Engineer: The target is a gamma-glutamylcyclotransferase family protein from Aquipuribacter.

Target sequence: MTGTLLVPVAGRRTPLLLAVYGTLRRGCRNAGVLAGCRHLGDGEVAGTLHEVSVPREQLGYGYPLLVLDDAPGPAGAGGRVRVEVYGVDDPATLLALDELEDYDPDDPSGSEYVRVVVPLLSGWPGAPEQVQVYVHAGEPSRRGPVLPGGDWYLHAGERA

Starting minibinder sequence: MAALRARVRRRNGVYIAEPFEDDDDSRRVVFVGREFPDGTVRFTAYDRDDPLDYTEYEARDVEQ

Predicted structure:
């Protein structure tokens, strides 16, 4: 029988380190979900930040999507996205985060967003090499305009 | 920590792995992954009984 062989690697146990880039960031509408978690530092992850395609007028708010590059491009063609990194040590908090992000770990194929491990870039002294981040895996039509600069703070709150 | 075989599909920039012929002992293993800059594809699996603890897997081709 064919198929892909998955081989476990060293480091099977780590604290869950969550990187957030949007409405979970400090001062944003969902930051309260992380109130019991310690902010460890800031950094970047590779990817492109899009606003959701449904207009803010219709939803009453805006929120970003993180898209990982799916295909090769020029070096640096993918963007960098500003993140805040938290330590999550409470299972109830993790379940609330997954629910907020519409990620069902029992059905990743049916989930609009999934949580994946990615390298942490531009971290702080002693920062972890890898963090988990929610990425858009659902319908591409939900991906609205690219948010230039890769930093939700430049676009959040309508400032307008 | 045992190697396992899975059907791997790519969906919108992420990889999802579904183990063949799941057994009851490995129930609800969640395998979501991505390609890393060095070209390896790695997956994360979570135990439903301890979702804060996870195992990383690296994909290897089965001969050919």
């Amino acid at each position: 029988m064919t198929g892909t062989l998955l081989v476990p690697v060293a480091g099977r146990r780590t604290p869950l380190l969550l990187a957030v880039y949007g409405t979970l960031r400090r001062g944003c509408r969902n930051a309260g979900v992380l109130a019991g978690c310690r902010h460890l530092g800031d950094g970047e992850v590779a990817g492109t930040l899009h606003e959701v395609s449904v207009p803010r007028e219709q939803l009453g708010y805006g929120y970003p999507l993180l898209v990982l590059d799916d295909a090769p491009g020029p070096a640096g063609a993918g963007g960098r996205v500003r993140v805040e990194v938290y330590g999550v040590d409470d299972p109830a908090t993790l379940l609330a985060l997954d629910e907020l992000e519409d990620y069902d770990p029992d059905d990743p194929s049916g989930s609009e967003y999934v949580r994946v491990v990615v390298p942490l870039l531009s971290g702080w002294p002693g920062a972890p090499e890898q963090v988990q981040v929610y990425v858009h895996a659902g319908e591409p039509s939900r991906r609205g305009p690219v948010l230039p600069g890769g930093d939700w703070y430049l676009h959040a709150g309508e400032r307008a | 920590m045992a190697a396992l075989r899975a059907r791997v599909r790519r969906r919108n920039g992420v990889y999802i792995a579904e183990p063949f012929e799941d057994d009851d002992d490995s129930r609800r293993v969640v395998f979501v992954g991505r390609e890393f800059p060095d070209g390896t594809v790695r997956f994360t699996a979570y135990d439903r009984d301890d979702p804060l603890d996870y195992t990383e897997y690296e994909a290897r081709d089965v001969e050919q």

Analyst: All the structures and binding outcomes here are computer predictions, not measurements.

Engineer: The first step is E35R/Y54E in the binder. What happens?

Analyst: It is predicted to bind more tightly and becomes the parent, the design that later mutations build on. In a binder loop, Y54 hydrogen-bonds to the target's T14 and rests against T14 and V117. Glutamate trades those contacts for a hydrogen bond to the target's Q132. Strand position 35 has no lasting contact either way, and this step can't assign the credit.

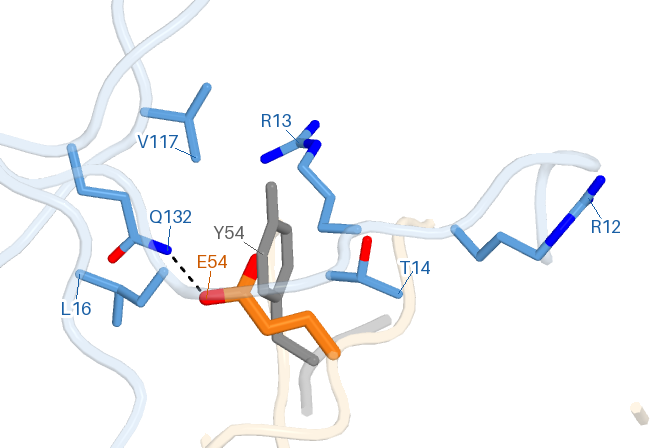
Y54E near the target's T14, V117 and Q132, with the old side chain gray, the new one orange and target residues blue. The close-ups each come from a single predicted structure, whose polar contacts are dashed; the text follows the consensus of the predictions, so the two can differ.

Engineer: What about F31Y/A59S?

Analyst: Computed binding goes down sharply, so the parent stays. Both are strand positions. Either ring at 31 contacts the target's L6, and either residue at 59 only grazes its T4, L5 and L6. Each mutation adds a hydroxyl, which may be costly in nonpolar surroundings, but the contacts at these positions show no cause.

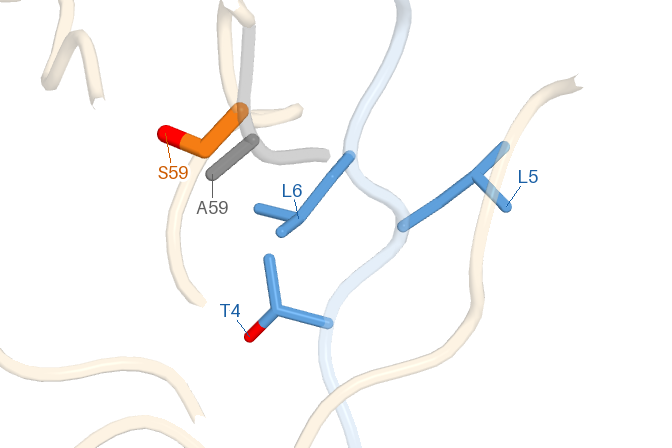
A59S beside the target's T4, L5 and L6.

Engineer: And V14H/R48I?

Analyst: Predicted binding is far weaker, and the pair is dropped. In the parent, strand residue V14 sits against the target's V114, and loop residue R48 forms a salt bridge with its D106. Histidine is bulkier and more polar than valine, and isoleucine can't pair with an acid. Either could matter, but the mutant's placement is too uncertain to read new contacts.

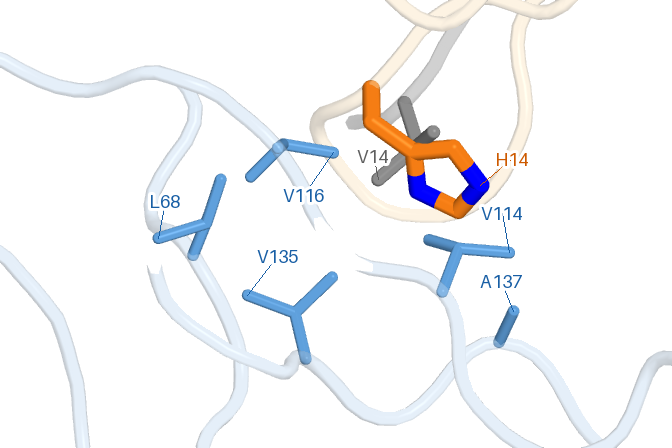
V14H with the target's V114, V116, V135 and A137.

Engineer: What does R42D do?

Analyst: Computed binding is about the same, and the parent stands. This strand position only brushes the target's Q130 with either charge, which probably explains why the reversal is tolerated.

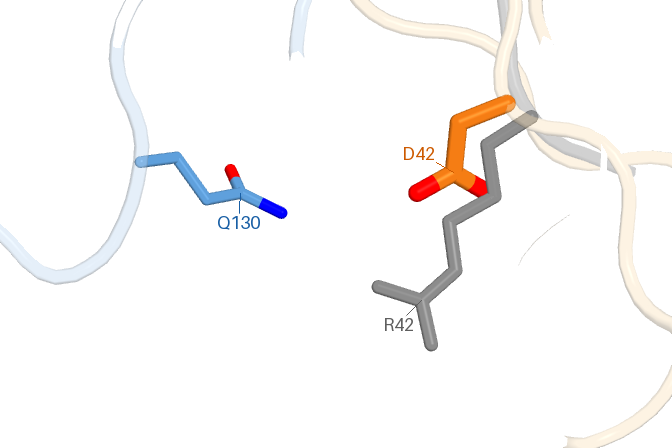
R42D near the target's Q132-side neighbor Q130.

Engineer: Suppose E54Y restores the tyrosine.

Analyst: Predicted binding hardly moves, so E54 stays. The hydrogen bond to the target's Q132 goes, while Y54 lies against its R12 and makes a backbone hydrogen bond there. Since this design is the start plus E35R, the earlier gain may owe more to R35, though no direct contact explains that.

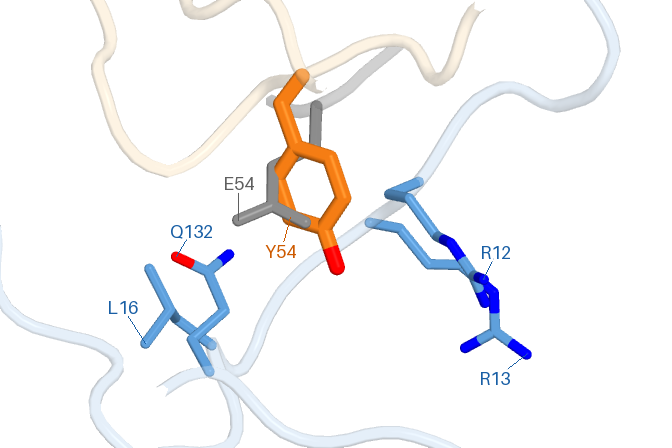
E54Y with the target's R12, R13 and Q132.

Engineer: Next is I16F.

Analyst: This is predicted to bind more tightly and is the new parent. On the binder's second strand, isoleucine touches the target's P108 and S109. Phenylalanine keeps both and reaches V114, so the larger ring probably covers this mostly nonpolar patch better. Elsewhere, the binder's Y46 gains a hydrogen bond to the target's Y103.

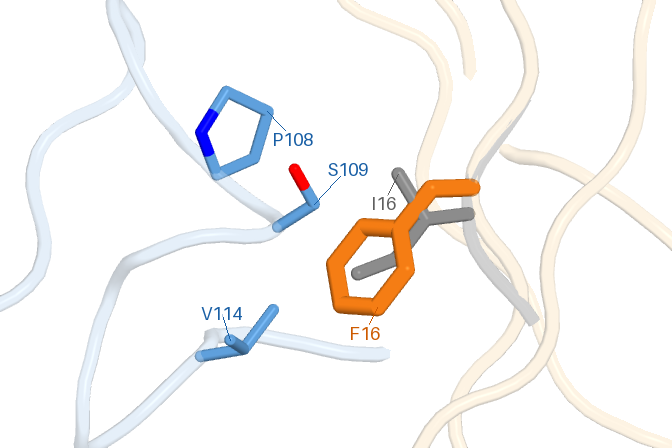
I16F beside the target's P108, S109 and V114.

Engineer: How does L52F/A59S fare?

Analyst: Computed binding goes down, and neither is kept. Loop residue L52 nestles among the target's L16, D89, D90, P91 and L94. Phenylalanine retains these, adding V88 and a backbone hydrogen bond to T14, while position 59 still makes only glancing contact. The binder's E54 also switches its salt bridge from the target's R115 to R12. None of this singles out a cause.

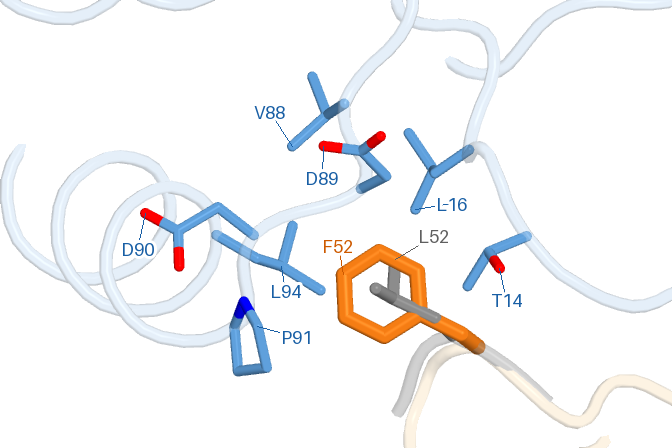
L52F among the target's T14, L16, V88, P91 and L94.

Engineer: What comes of F16Y/F20D/T55I/E58L?

Analyst: Predicted binding is essentially unchanged, so the parent remains. Y16 keeps the target's P108 and S109 but loses V114, and D20 gives up the loop phenylalanine's contact with the target's M1 and most of its hold on G3. On the fifth strand, I55 stays peripheral, while L58 keeps the backbone bond to the target's V7 and adds nonpolar contact with V9. Gains and losses may cancel.

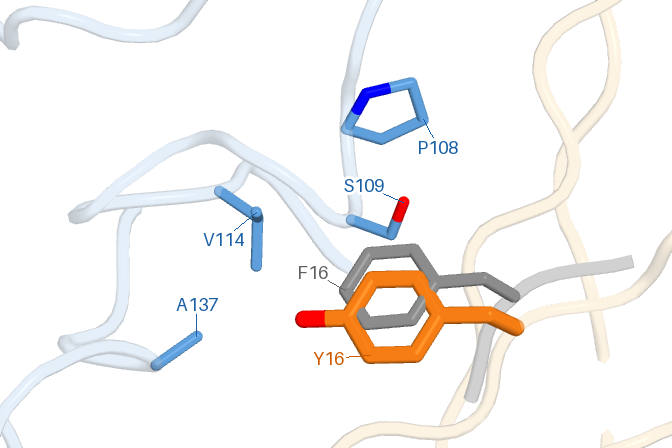
F16Y with the target's P108, S109 and V114.

Engineer: And L52F alone?

Analyst: Computed binding holds level, and L52 is retained. Phenylalanine touches the same target residues as leucine, so the site seems to accept either hydrophobic shape. That points to A59S as the likely liability when the two are combined.

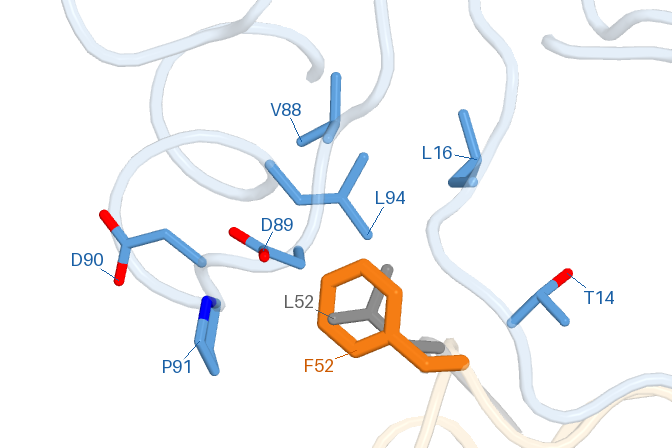
L52F with the target's L16, D89, D90, P91 and L94.

Engineer: Now R11Y/V32W.

Analyst: It is predicted to bind much more weakly and is set aside. R11, on the first strand, hydrogen-bonds to the target's backbone at S109, S111 and A137. Tyrosine merely leans on A137 and P140, and the binder's neighboring N12 loses its hold on A137. On the third strand, W32 keeps valine's contact with the target's V114 and adds Y103. Losing arginine's network is a plausible cause, but tryptophan's bulk may contribute.

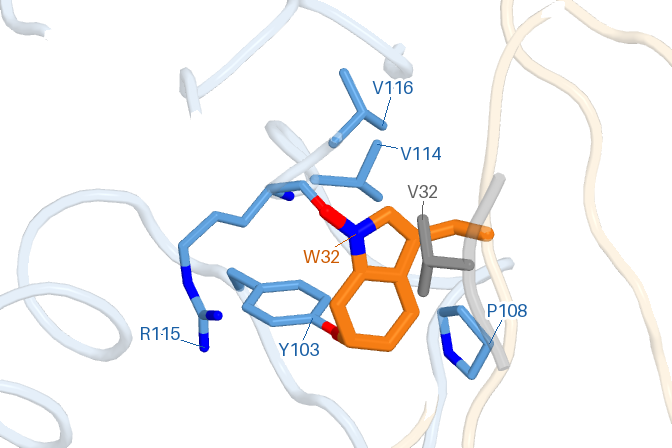
V32W near the target's Y103, V114 and R115.

Engineer: What about V32R?

Analyst: Computed binding goes down, so it isn't adopted. Arginine keeps the contact with the target's V114 and adds hydrogen bonds to Q132 and the R115 backbone. It also brings its positive charge close to R115, and in this parent the repulsion may outweigh the new bonds.

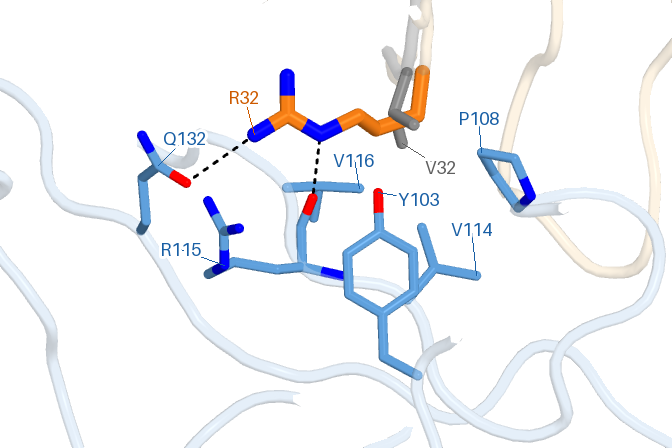
V32R with the target's V114, R115 and Q132.

Engineer: Does R48K make a difference?

Analyst: Predicted binding is much the same, and R48 stays. Lysine loses contact with the target's P105 but preserves the salt bridge to D106, suggesting that the charge matters more than the exact shape.

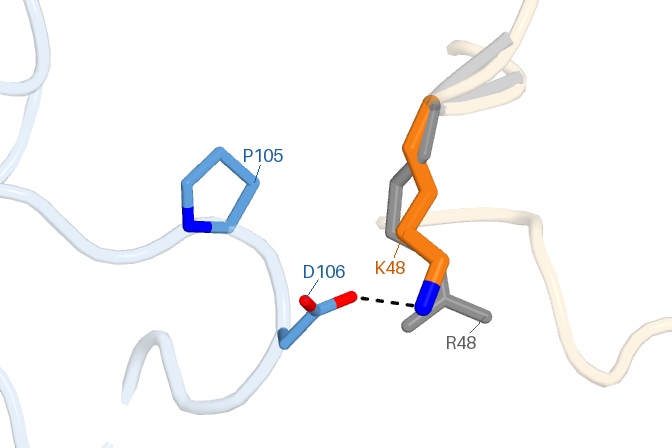
R48K beside the target's P105 and D106.

Engineer: Then F20L/F31Y/D53P/A59G?

Analyst: Computed binding falls steeply, and the parent is unchanged. L20 only skims the target's T2 and G3, where phenylalanine contacts M1 and G3. P53 removes a loop salt bridge to the target's R13. Y31 still meets the target's L6, and G59 remains marginal, though glycine can destabilize a strand. Both designs with F31Y do badly, but both also alter A59, so the blame is unresolved.

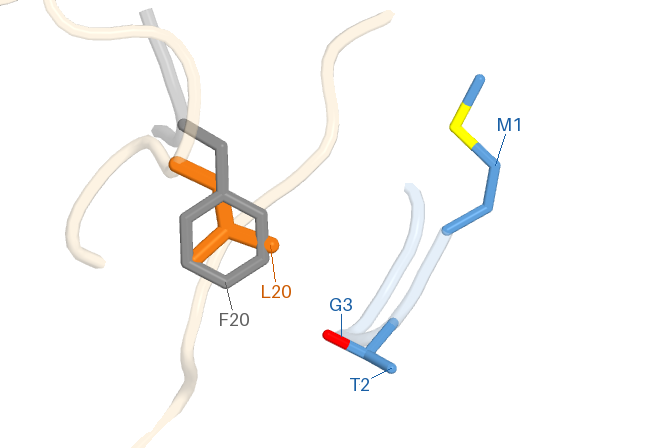
F20L near the target's M1, T2 and G3.

Engineer: How about V32R/R34V/D61E?

Analyst: This combination is predicted to bind more tightly and takes over as the parent. R32 makes the same contacts as it does alone, still close to the target's R115. Along the same strand, R34 touches the target's L68 and V118, whereas valine touches L68 and V116. E61 loses aspartate's hydrogen bond to the target's L5 backbone, and the binder's R35 gains a salt bridge with the target's D70.

Since V32R alone lowers computed binding, its companions appear to make the difference. Valine may suit that hydrophobic patch and ease the crowding of positive charge, but R34V isn't separated from D61E.

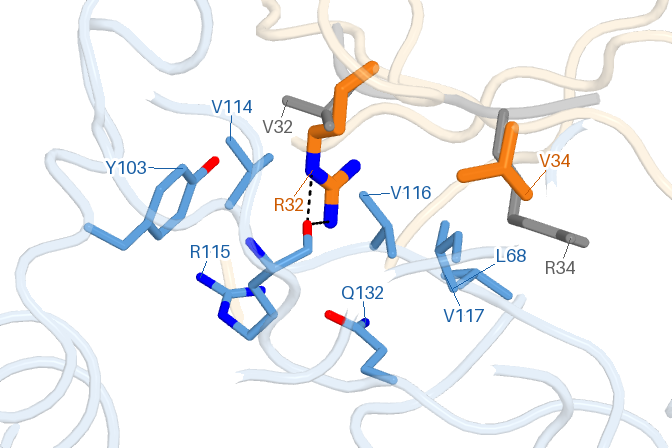
V32R and R34V with the target's L68, V114, R115, V116 and Q132.

Engineer: What happens with D53N/E54Y?

Analyst: Predicted binding is weaker, so both acids stay. N53 still touches the target's R13 and bonds to the T14 backbone, but the salt bridge is gone. Y54 contacts the target's R12 and V117, giving up glutamate's salt bridge to R115 and hydrogen bond to Q132. E54Y is neutral in an earlier parent, so the cost may come from D53N, from losing both charges, or from E54 mattering more with R32 present.

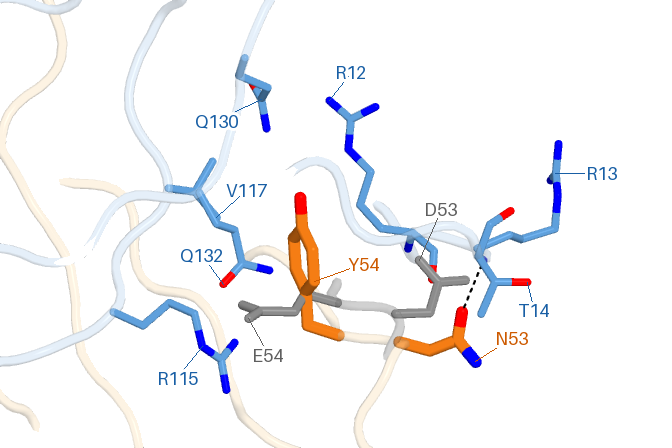
D53N and E54Y with the target's R12, R13, R115 and Q132.

Engineer: And M1L/A2R/D53E/T55I?

Analyst: Computed binding goes up, and these mutations are kept. At the binder's N-terminus, leucine settles against the target's P8, which methionine only grazes. E53 preserves the salt bridge to the target's R13, while R2 and I55 remain at the fringe. The binder's E54 also gains close contact with the target's V117 and Q132. Better packing may explain the gain, but no single mutation can claim it.

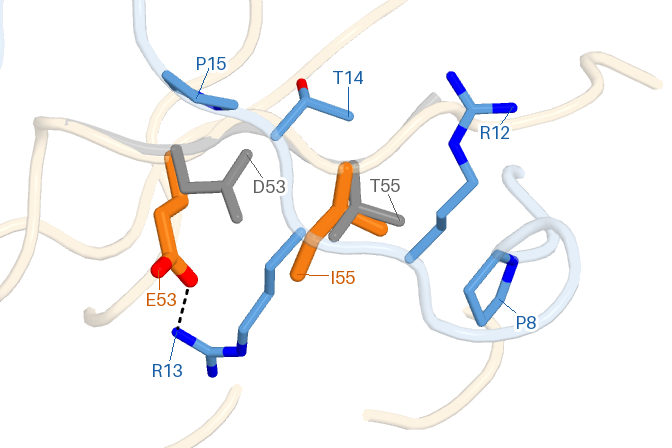
D53E and T55I near the target's P8, R12 and R13.

Engineer: Which design is best overall?

Analyst: That last one. It carries M1L/A2R/I16F/V32R/R34V/E35R/D53E/Y54E/T55I/D61E and is predicted to bind far more tightly than the start, with a confidently modelled interface.

Final sequence: LRALRARVRRRNGVYFAEPFEDDDDSRRVVFRGVRFPDGTVRFTAYDRDDPLEEIEYEAREVEQ

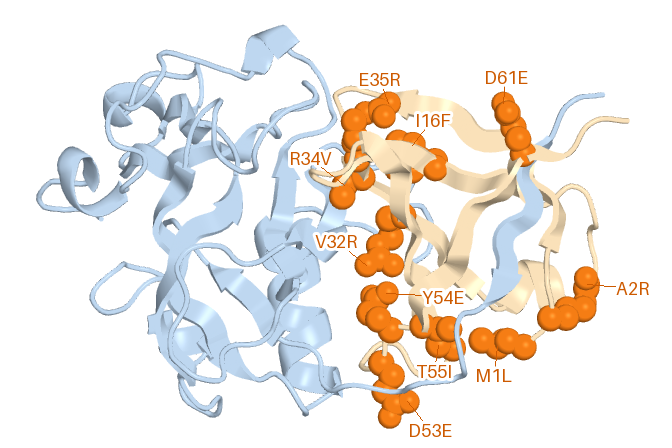
The final complex, with the target pale blue, the binder pale orange and side chains that differ from the start as orange spheres.

Engineer: So what does this target want from a binder?

Analyst: The predictions favor backbone pairing of the binder's first and fifth strands with the target's G3 to V9 stretch, with binder aromatics F31, F43 and Y57 around the target's L6. They also favor nonpolar cover: phenylalanine at binder position 16 over the target's P108 and V114, leucine or phenylalanine at 52 by P91 and L94, and, less certainly, valines at 14 and 34.

The favored polar groups have specific partners. These are arginine at binder position 11 for the target's backbone at S109, S111 and A137, arginine or lysine at 48 for D106, and an acid at 53 for R13. Glutamate at 54 meets Q132, though its own benefit is uncertain.

The predictions argue against V32R without its accompanying mutations, and probably against A59S. F31Y, V14H, R48I, R11Y, V32W and loss of the acid at 53 also look risky, though each appears only in combination. Above all, they favor contacts whose chemistry fits their surroundings, since extra hydrogen bonds alone can still leave computed binding lower.